The target is a bacterial DUF2190 family protein, or possibly one domain of it.

Target sequence: MKSDVKPVVSSAANAVLFTGPTRLRGYAVQSTGTSGTVVINGLANATTVSSSTNTEVYIPVSVGAGQTETLNLPEDGVLYAARNGTGIVNGIGITGNVDGLNVILFIDK

Starting nanobody, numbered sequentially along the chain: QVQLVESGGGLVQPGRSLRLSCAASGYDDDIFYMAWYRQAPGKQRELVASIITGLKPVYADSVKGRFTISRDNGKNTVYLQMNSLKPEDTAVYYCNVNFTDYWGQGTQVTVSS

This is the structural model for those sequences.
């Protein structure tokens, strides 16, 4: 059976990766030579990833030089959808990727 | 079923070249990551080179300028061209696809006079 999960990828400092409601099922974050940190978060609007740590879906990922950090989330994953009181809308993206880590998010199709 | 078949290893003298191949089969459509790892005795498996669709290849510092990763268009085959081989490159080389825990038997590379 084909998977109902798709990869979305970026190495940009900030990137909106999907604008509809979705669930994060896992990630892989790869260093390209230096250590770094990237944040996975919900969207503040259709073109902007939230910078708030209080979105309930704020996930910081740190990667050592030359390393790749992978995580498979439990069966429910993390829902990236509009949430009252959090200031986010539907969608998922990354921020703070100033070292250009290769980010792969595995989300529901 | 998913299968990974590594080939191209051997015993070579320092300064020579080898080209490794890995054929992946049984995958559905979306192979977005292909990579080479290596493991020397008593050491952890380490990334040598990787390709993610749409992003530039990544290389370990110890192989930059000597090794080149490439992938066939439309085929699920990844290659590792290894030039200027050194004794430190001696290891079993494994390919990996889509960050899975599936690993083949690997191919032995031995660089020795």
């Amino acid at each position: 059976m084909k998977s109902d999960v798709k990869p979305v990828v970026s190495s940009a400092a900030n990137a909106v990766l999907f604008t509809g409601p979705t669930r994060l099922r896992g990630y892989a974050v790869q260093s390209t030579g230096t250590s770094g940190t990237v944040v996975i978060n919900g969207l503040a609007n259709a073109t902007t990833v939230s910078s708030s740590t209080n979105t309930e879906v704020y996930i910081p990922v740190s990667v050592g030089a030359g390393q790749t950090e992978t995580l498979n989330l439990p069966e429910d994953g993390v829902l990236y959808a509009a949430r009252n009181g959090t200031g986010i809308v539907n969608g998922i993206g990354i921020t703070g990727n100033v070292d250009g880590l290769n980010v792969i998010l595995f989300i529901d199709k | 079923q998913v299968q990974l078949v590594e080939s191209g290893g051997g015993l070579v003298q320092p300064g020579r070249s080898l080209r490794l191949s890995c054929a992946a089969s049984g995958y559905d459509d979306d192979i977005f990551y292909m990579a080479w790892y290596r493991q020397a005795p008593g050491k952890q498996r380490e990334l040598v080179a990787s390709i993610i669709t749409g992003l530039k290849p990544v290389y370990a510092d110890s192989v930059k300028g000597r090794f080149t990763i490439s992938r066939d268009n439309g085929k699920n085959t990844v290659y590792l061209q290894m030039n200027s081989l050194k004794p430190e490159d001696t290891a079993v080389y494994y390919c990996n696809v889509n960050f899975t825990d599936y690993w083949g038997q690997g191919t032995q590379v031995t660089v020795s006079s």

All structures and binding effects described here are computed predictions, not measurements.

Round 1 makes Y33F and L55F in the starting nanobody, our first reference. Y33 in CDR1 only grazes the target's Q30, while L55 in CDR2 rests against the target's N102. The pair is strongly disfavored by the calculation, and no reliable complex emerges. Either the lost hydroxyl at 33 or the bulkier ring at 55 could be responsible.

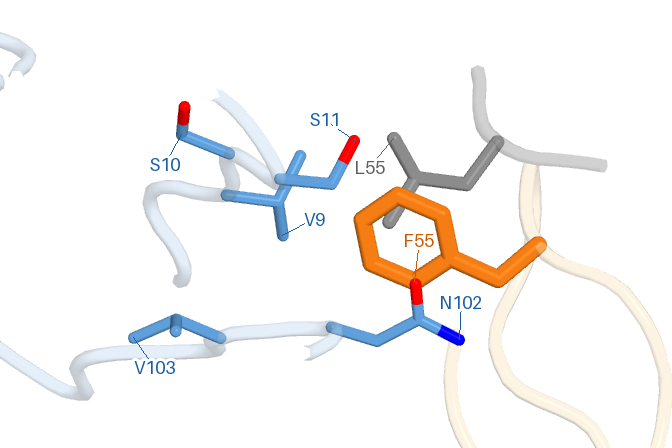
L55F near target V9, S11 and N102, with the old side chain gray, the new one orange and target residues blue. The close-ups each come from a single predicted structure, whose polar contacts are dashed; the discussion ignores those that don't recur across predictions.

Round 2 combines Y33H with I52H in CDR2, where the isoleucine lies against the target's I104. This variant ranks far worse and cannot be placed with confidence. A polar imidazole is plausibly a poor partner for I104, although Y33H may also contribute.

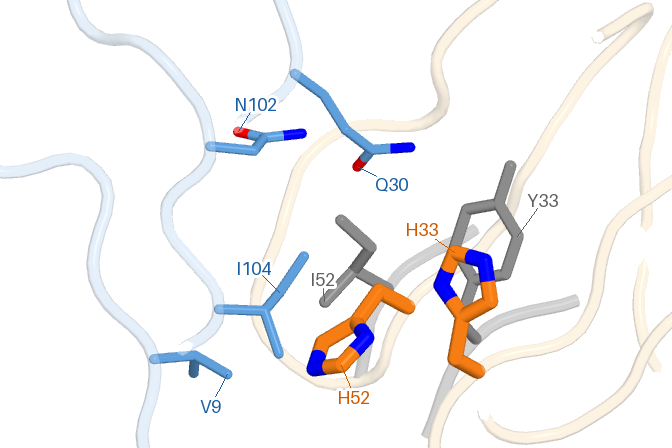
I52H and Y33H with target V9, Q30, N102 and I104.

Round 3 tests F99S alone, replacing a CDR3 ring that sits on target A28 and I104. It is predicted to weaken binding greatly, and the binding mode becomes uncertain. Serine is probably too small and polar to cover this hydrophobic patch on the target's strands.

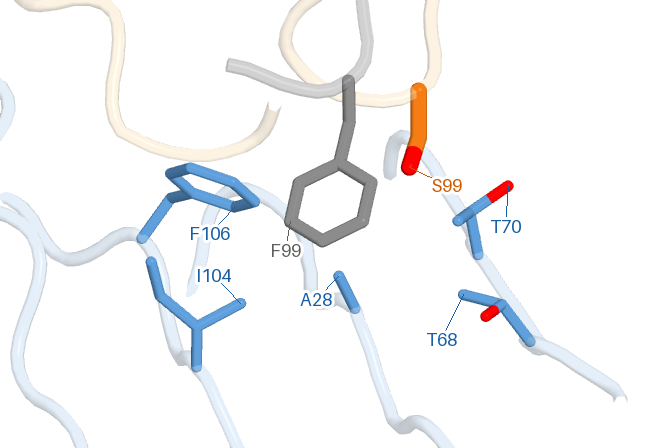
F99S with target A28, T70 and I104.

Round 4 introduces F32Y in CDR1, where phenylalanine meets target P7, I104 and F106. The mutation is expected to enhance affinity and enters the reference. Tyrosine keeps the same partners, so the contacts do not explain the gain.

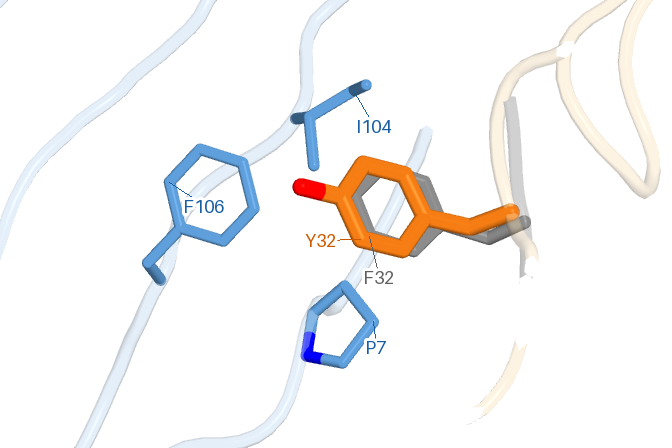
F32Y with target P7, I104 and F106.

Round 5 pairs Y32V with L55Q. In the reference, Y32 covers target P7, I104 and F106, and L55 reaches target V9, S10, S11 and N102. The variant ranks better, and both mutations are carried forward.

V32 retains P7 and I104 but trades F106 for V9, while Q55 keeps only N102. Elsewhere, the binder's D30, N98 and F99 pick up target P7, F106 and T70, respectively. A smaller residue at 32 may let its neighbors settle closer, but neither mutation can be credited alone.

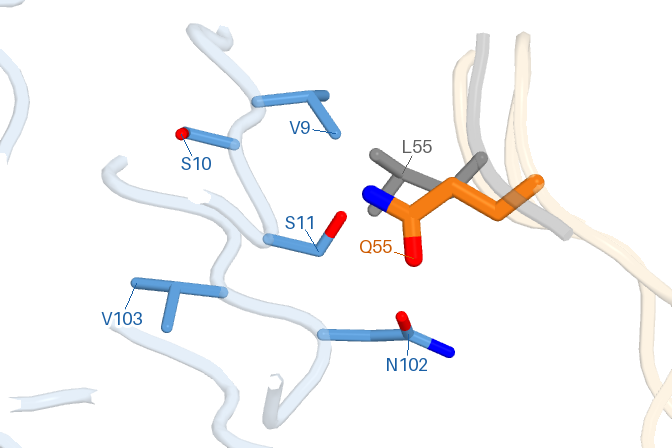
L55Q with target V9, S10, S11 and N102.

Round 6 brings together D29N, D30E and I52L. The CDR1 aspartates D29 and D30 touch target V5 and P7, respectively, and I52 nestles among target V9, N102 and I104. The combination is predicted to be very harmful, leaving no dependable pose. Each change looks conservative, yet removing a charge, lengthening a side chain or moving a branch could each upset a close fit.

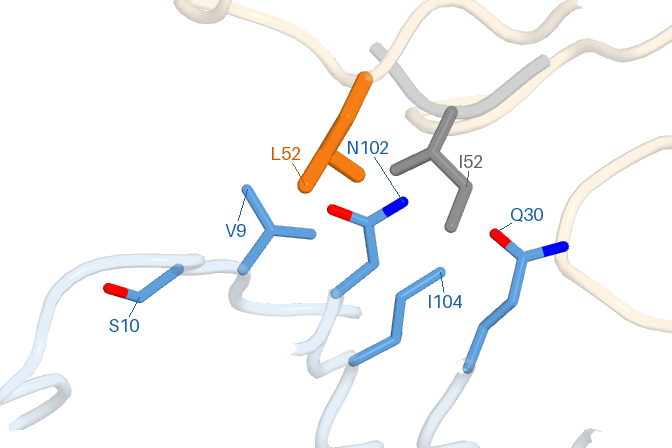
I52L with target V9, N102 and I104.

Round 7 tries V32M, at the valine that contacts target P7, V9 and I104. A large reduction in affinity is expected, and the model finds no convincing arrangement. Length alone is an unlikely explanation, since aromatic rings fitted here earlier. Flexible methionine may simply offer a less well-defined packing surface than valine or a ring.

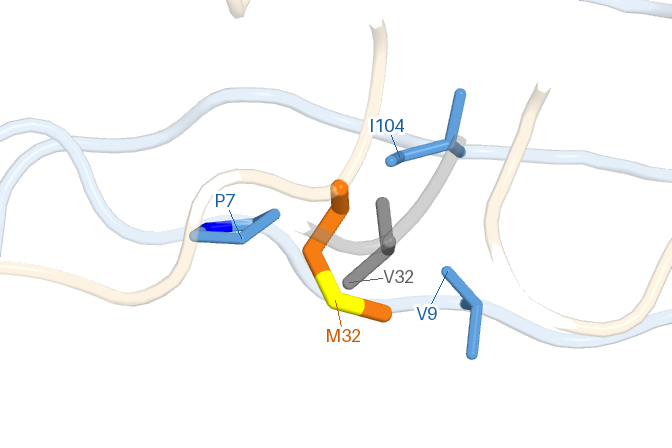
V32M with target P7, V9 and I104.

In round 8, D30I replaces the aspartate beside the target's P7. It ranks worse than the reference. Isoleucine still touches P7, so added hydrophobicity brings no new partner. The aspartate may instead help the loop's shape or its exposure to water.

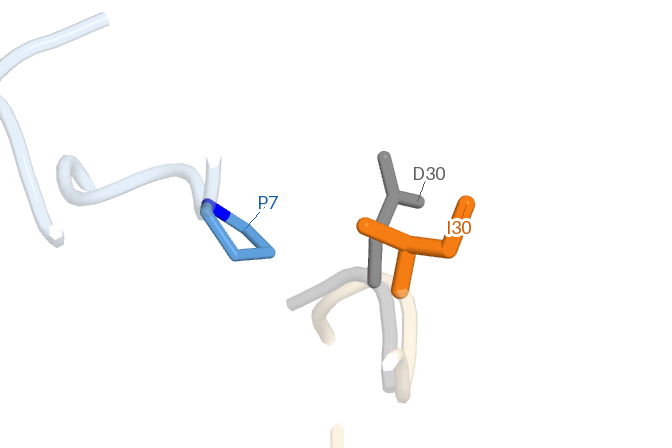
D30I beside target P7.

Round 9 alters CDR2 with T53E, Q55L and V58L. Beforehand, T53 just brushes target V9, Q55 touches N102, and V58 lies on Q30 and T32. The set is predicted to strengthen binding and becomes the reference.

The restored L55 contacts target V9 and S11 as well as N102. E53 remains marginal, and L58 has the same partners as valine did. Wider coverage by L55 is a reasonable explanation, though its effect is not isolated.

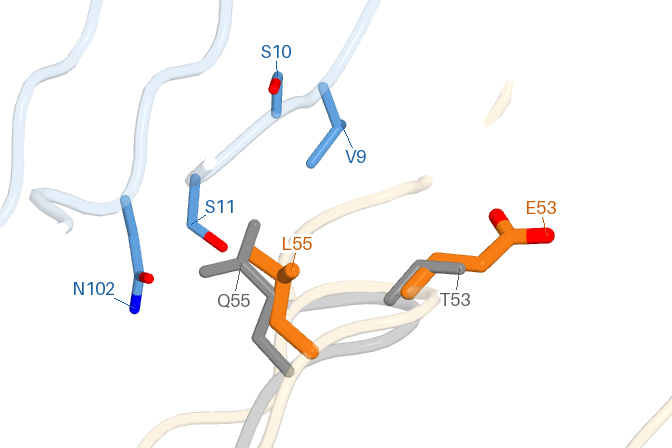
Q55L and T53E with target V9, S11 and N102.

Round 10 makes N98V in CDR3, where asparagine leans on the target's F106. The calculation heavily disfavors it and yields no trustworthy pose. Valine might seem a natural partner for an aromatic ring, but the asparagine's shape or polar amide may be what this loop needs.

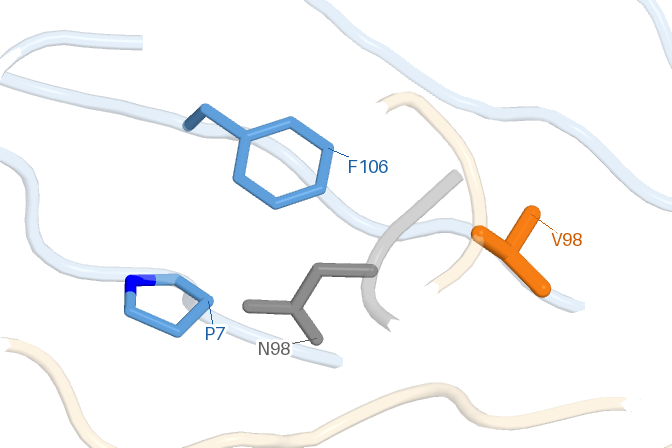
N98V laid onto the earlier design's pose, with target P7 and F106.

Round 11 combines V32Y and Y33G. V32 sits against target P7, V9 and I104, while Y33 lightly touches Q30 and I104. The result ranks far worse, with its placement unresolved. Tyrosine at 32 was favored in an earlier background, which casts suspicion on Y33G: glycine removes the side chain and loosens the backbone. However, Y32 may also fit differently now.

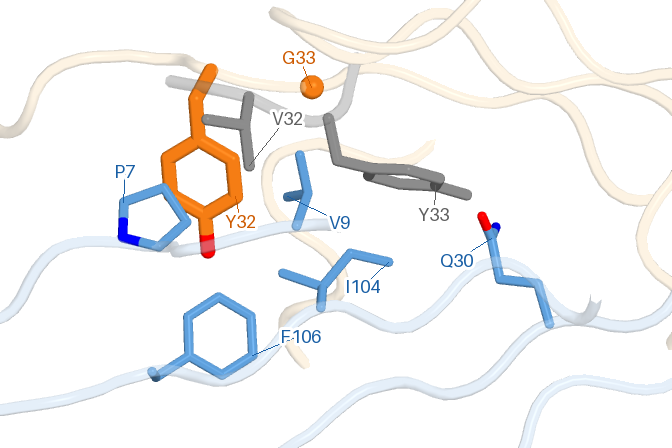
V32Y and Y33G with target P7, V9, Q30 and I104.

Round 12 applies Y33L, I52L and F99V. All of the original residues border the target's I104, Y33 only faintly. I52 also meets V9 and N102, and F99 spans A28, T68 and T70. Predicted binding weakens sharply, and no credible complex forms. The replacements are all hydrophobic, suggesting that size and shape matter too, though the blame cannot be divided.

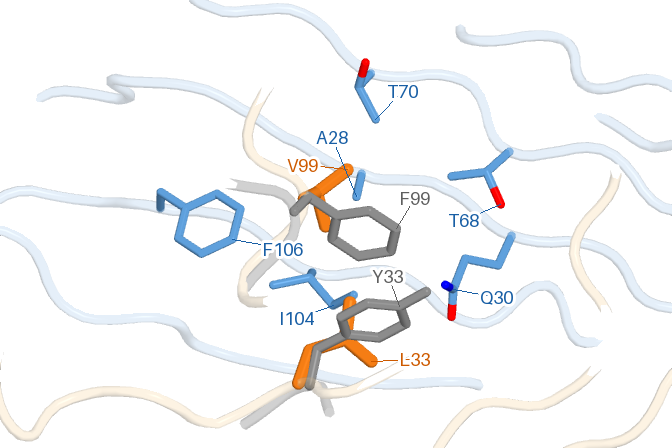
F99V and Y33L with target A28, Q30, T70 and I104.

Round 13 puts a ring next to the target's P7 with D30F. This is expected to reduce affinity substantially. F30 keeps the P7 contact, but the binder's D29 loses target V5, N98 loses F106, and F99 loses I104. The bulky ring appears to displace both CDR1 and CDR3.

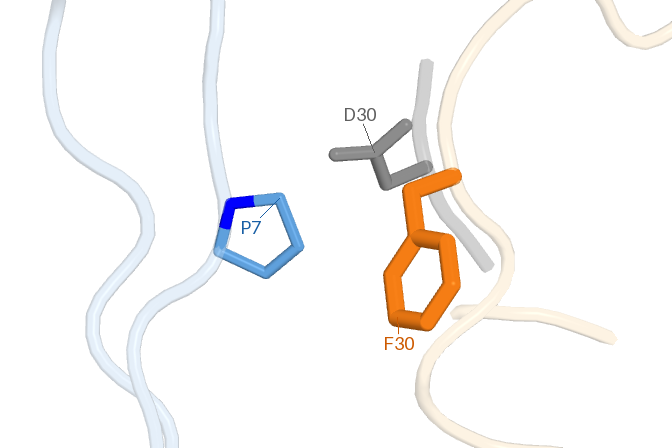
D30F beside target P7.

Round 14 joins L55N, at the leucine covering target V9, S11 and N102, with N98T, at the asparagine touching target F106. The pair ranks far below the reference and has no well-supported pose. A polar residue at 55 was tolerated before as glutamine, although asparagine is shorter. Threonine branches close to the backbone, like the valine tried at 98, and may share its problem.

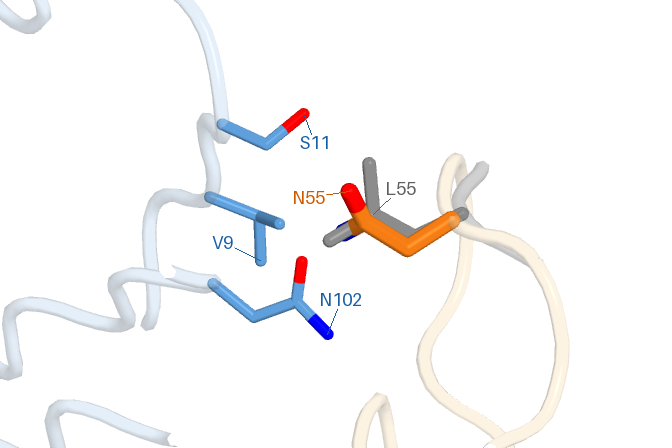
L55N laid onto the earlier design's pose, with target V9, S11 and N102.

Round 15 tests V32F with I52L. Both original residues contact target V9 and I104, with V32 also on P7 and I52 on N102. The prediction is that the pair does considerable harm, and the docking is again uncertain. These positions share a patch, so reshaping both could crowd it. I52L has appeared only in disfavored variants, but never alone.

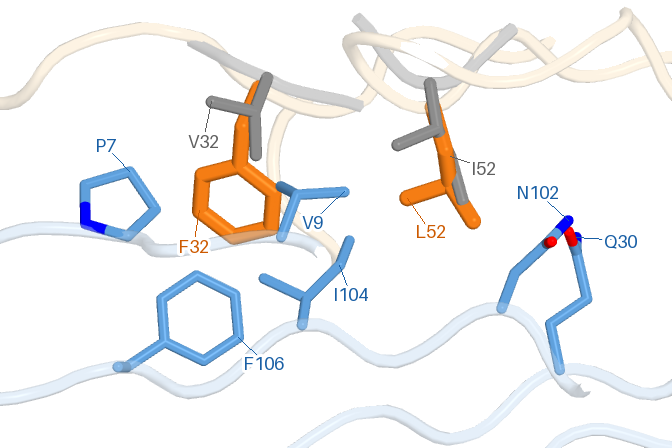
I52L and V32F laid onto the earlier design's pose, with target P7, V9, N102 and I104.

Round 16 makes Y33L and N98Y, replacing a light touch on target Q30 and I104 and an amide against target F106. The variant is strongly disfavored by the calculation. L33 now sits on I104, Y98 keeps F106, and the binder's L55 gains target S10. Meanwhile, binder D29, D30 and V32 lose target V5, P7 and V9, respectively. The local gains seem to come at the cost of shifting CDR1 away.

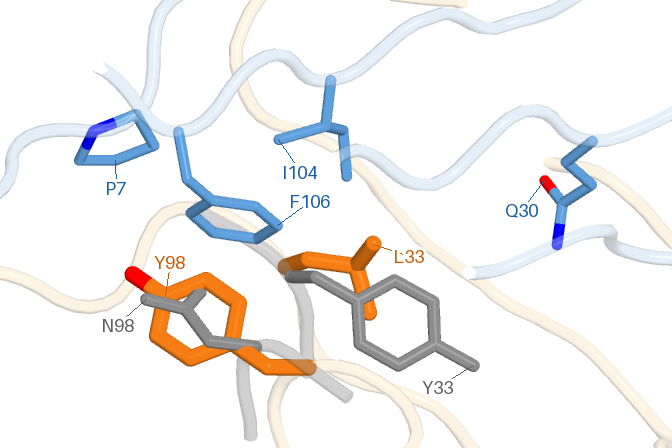
N98Y and Y33L with target Q30, I104 and F106.

Round 17 pairs D29G with V32F. D29 lies along target S3 and V5, and V32 against P7, V9 and I104. Affinity is expected to fall steeply, and the complex cannot be modelled reliably. Glycine would give up the side chain near the target's N-terminus, while phenylalanine may not suit the current packing.

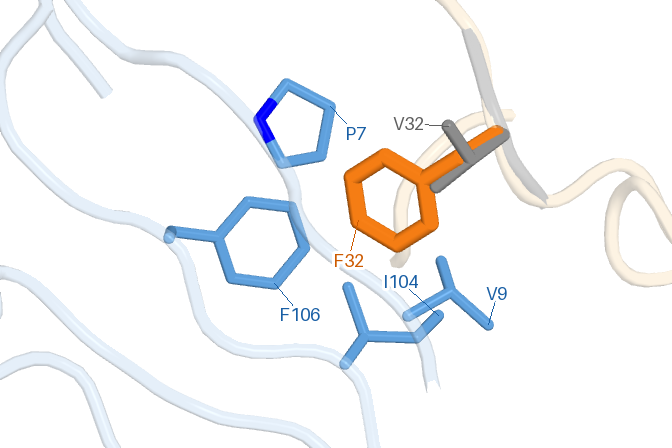
V32F laid onto the earlier design's pose, with target P7, V9 and I104.

Round 18 tries D30V at the aspartate touching target P7. It is predicted to weaken binding, though less than D30F. Valine preserves the contact, as isoleucine did, again suggesting that aspartate contributes something beyond packing.

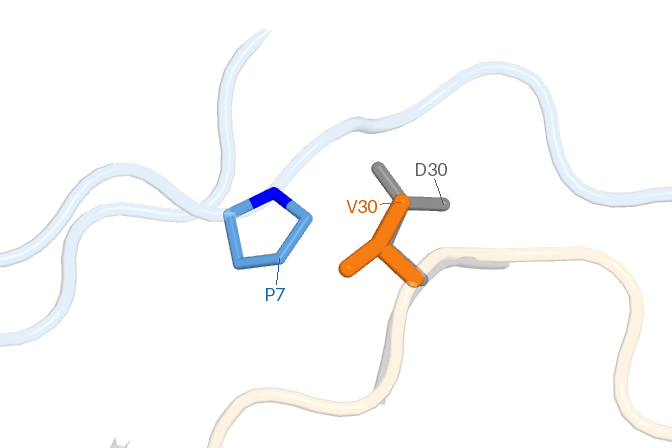
D30V beside target P7.

The best design overall is the reference from round 9, which differs from the start by F32V, T53E and V58L. It ranks far better than the starting nanobody, and its predicted interface is moderately confident.

Final sequence: QVQLVESGGGLVQPGRSLRLSCAASGYDDDIVYMAWYRQAPGKQRELVASIIEGLKPLYADSVKGRFTISRDNGKNTVYLQMNSLKPEDTAVYYCNVNFTDYWGQGTQVTVSS

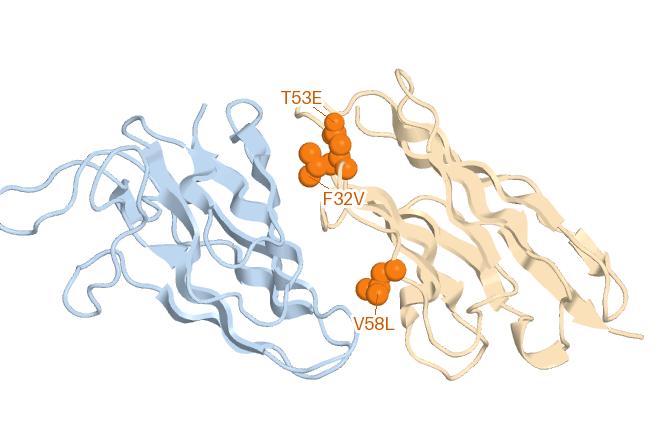
The final complex, with the target pale blue, the binder pale orange and side chains that differ from the start as orange spheres.

For this target, the predictions favor close-fitting hydrophobic side chains over the strand surface around P7, V9, A28 and I104. On the binder, that means compact V32, branched I52 and aromatic F99, the last also reaching target T68 and T70. In CDR2, the best design has L55 against target V9, S11 and N102, L58 against Q30 and T32, and S50 hydrogen-bonded to Q30, although S50 is never varied.

Around that core, the calculations prefer small polar residues: N98 against target F106, and D30 against P7, with D28 and D29 lying along the target's N-terminal stretch. Y33 is worth keeping despite its faint contacts, though the evidence for it, as for I52, comes only from combined mutations. The changes predicted to be worth avoiding are serine at 99, methionine at 32, valine at 98 and hydrophobic residues at 30, especially a bulky ring.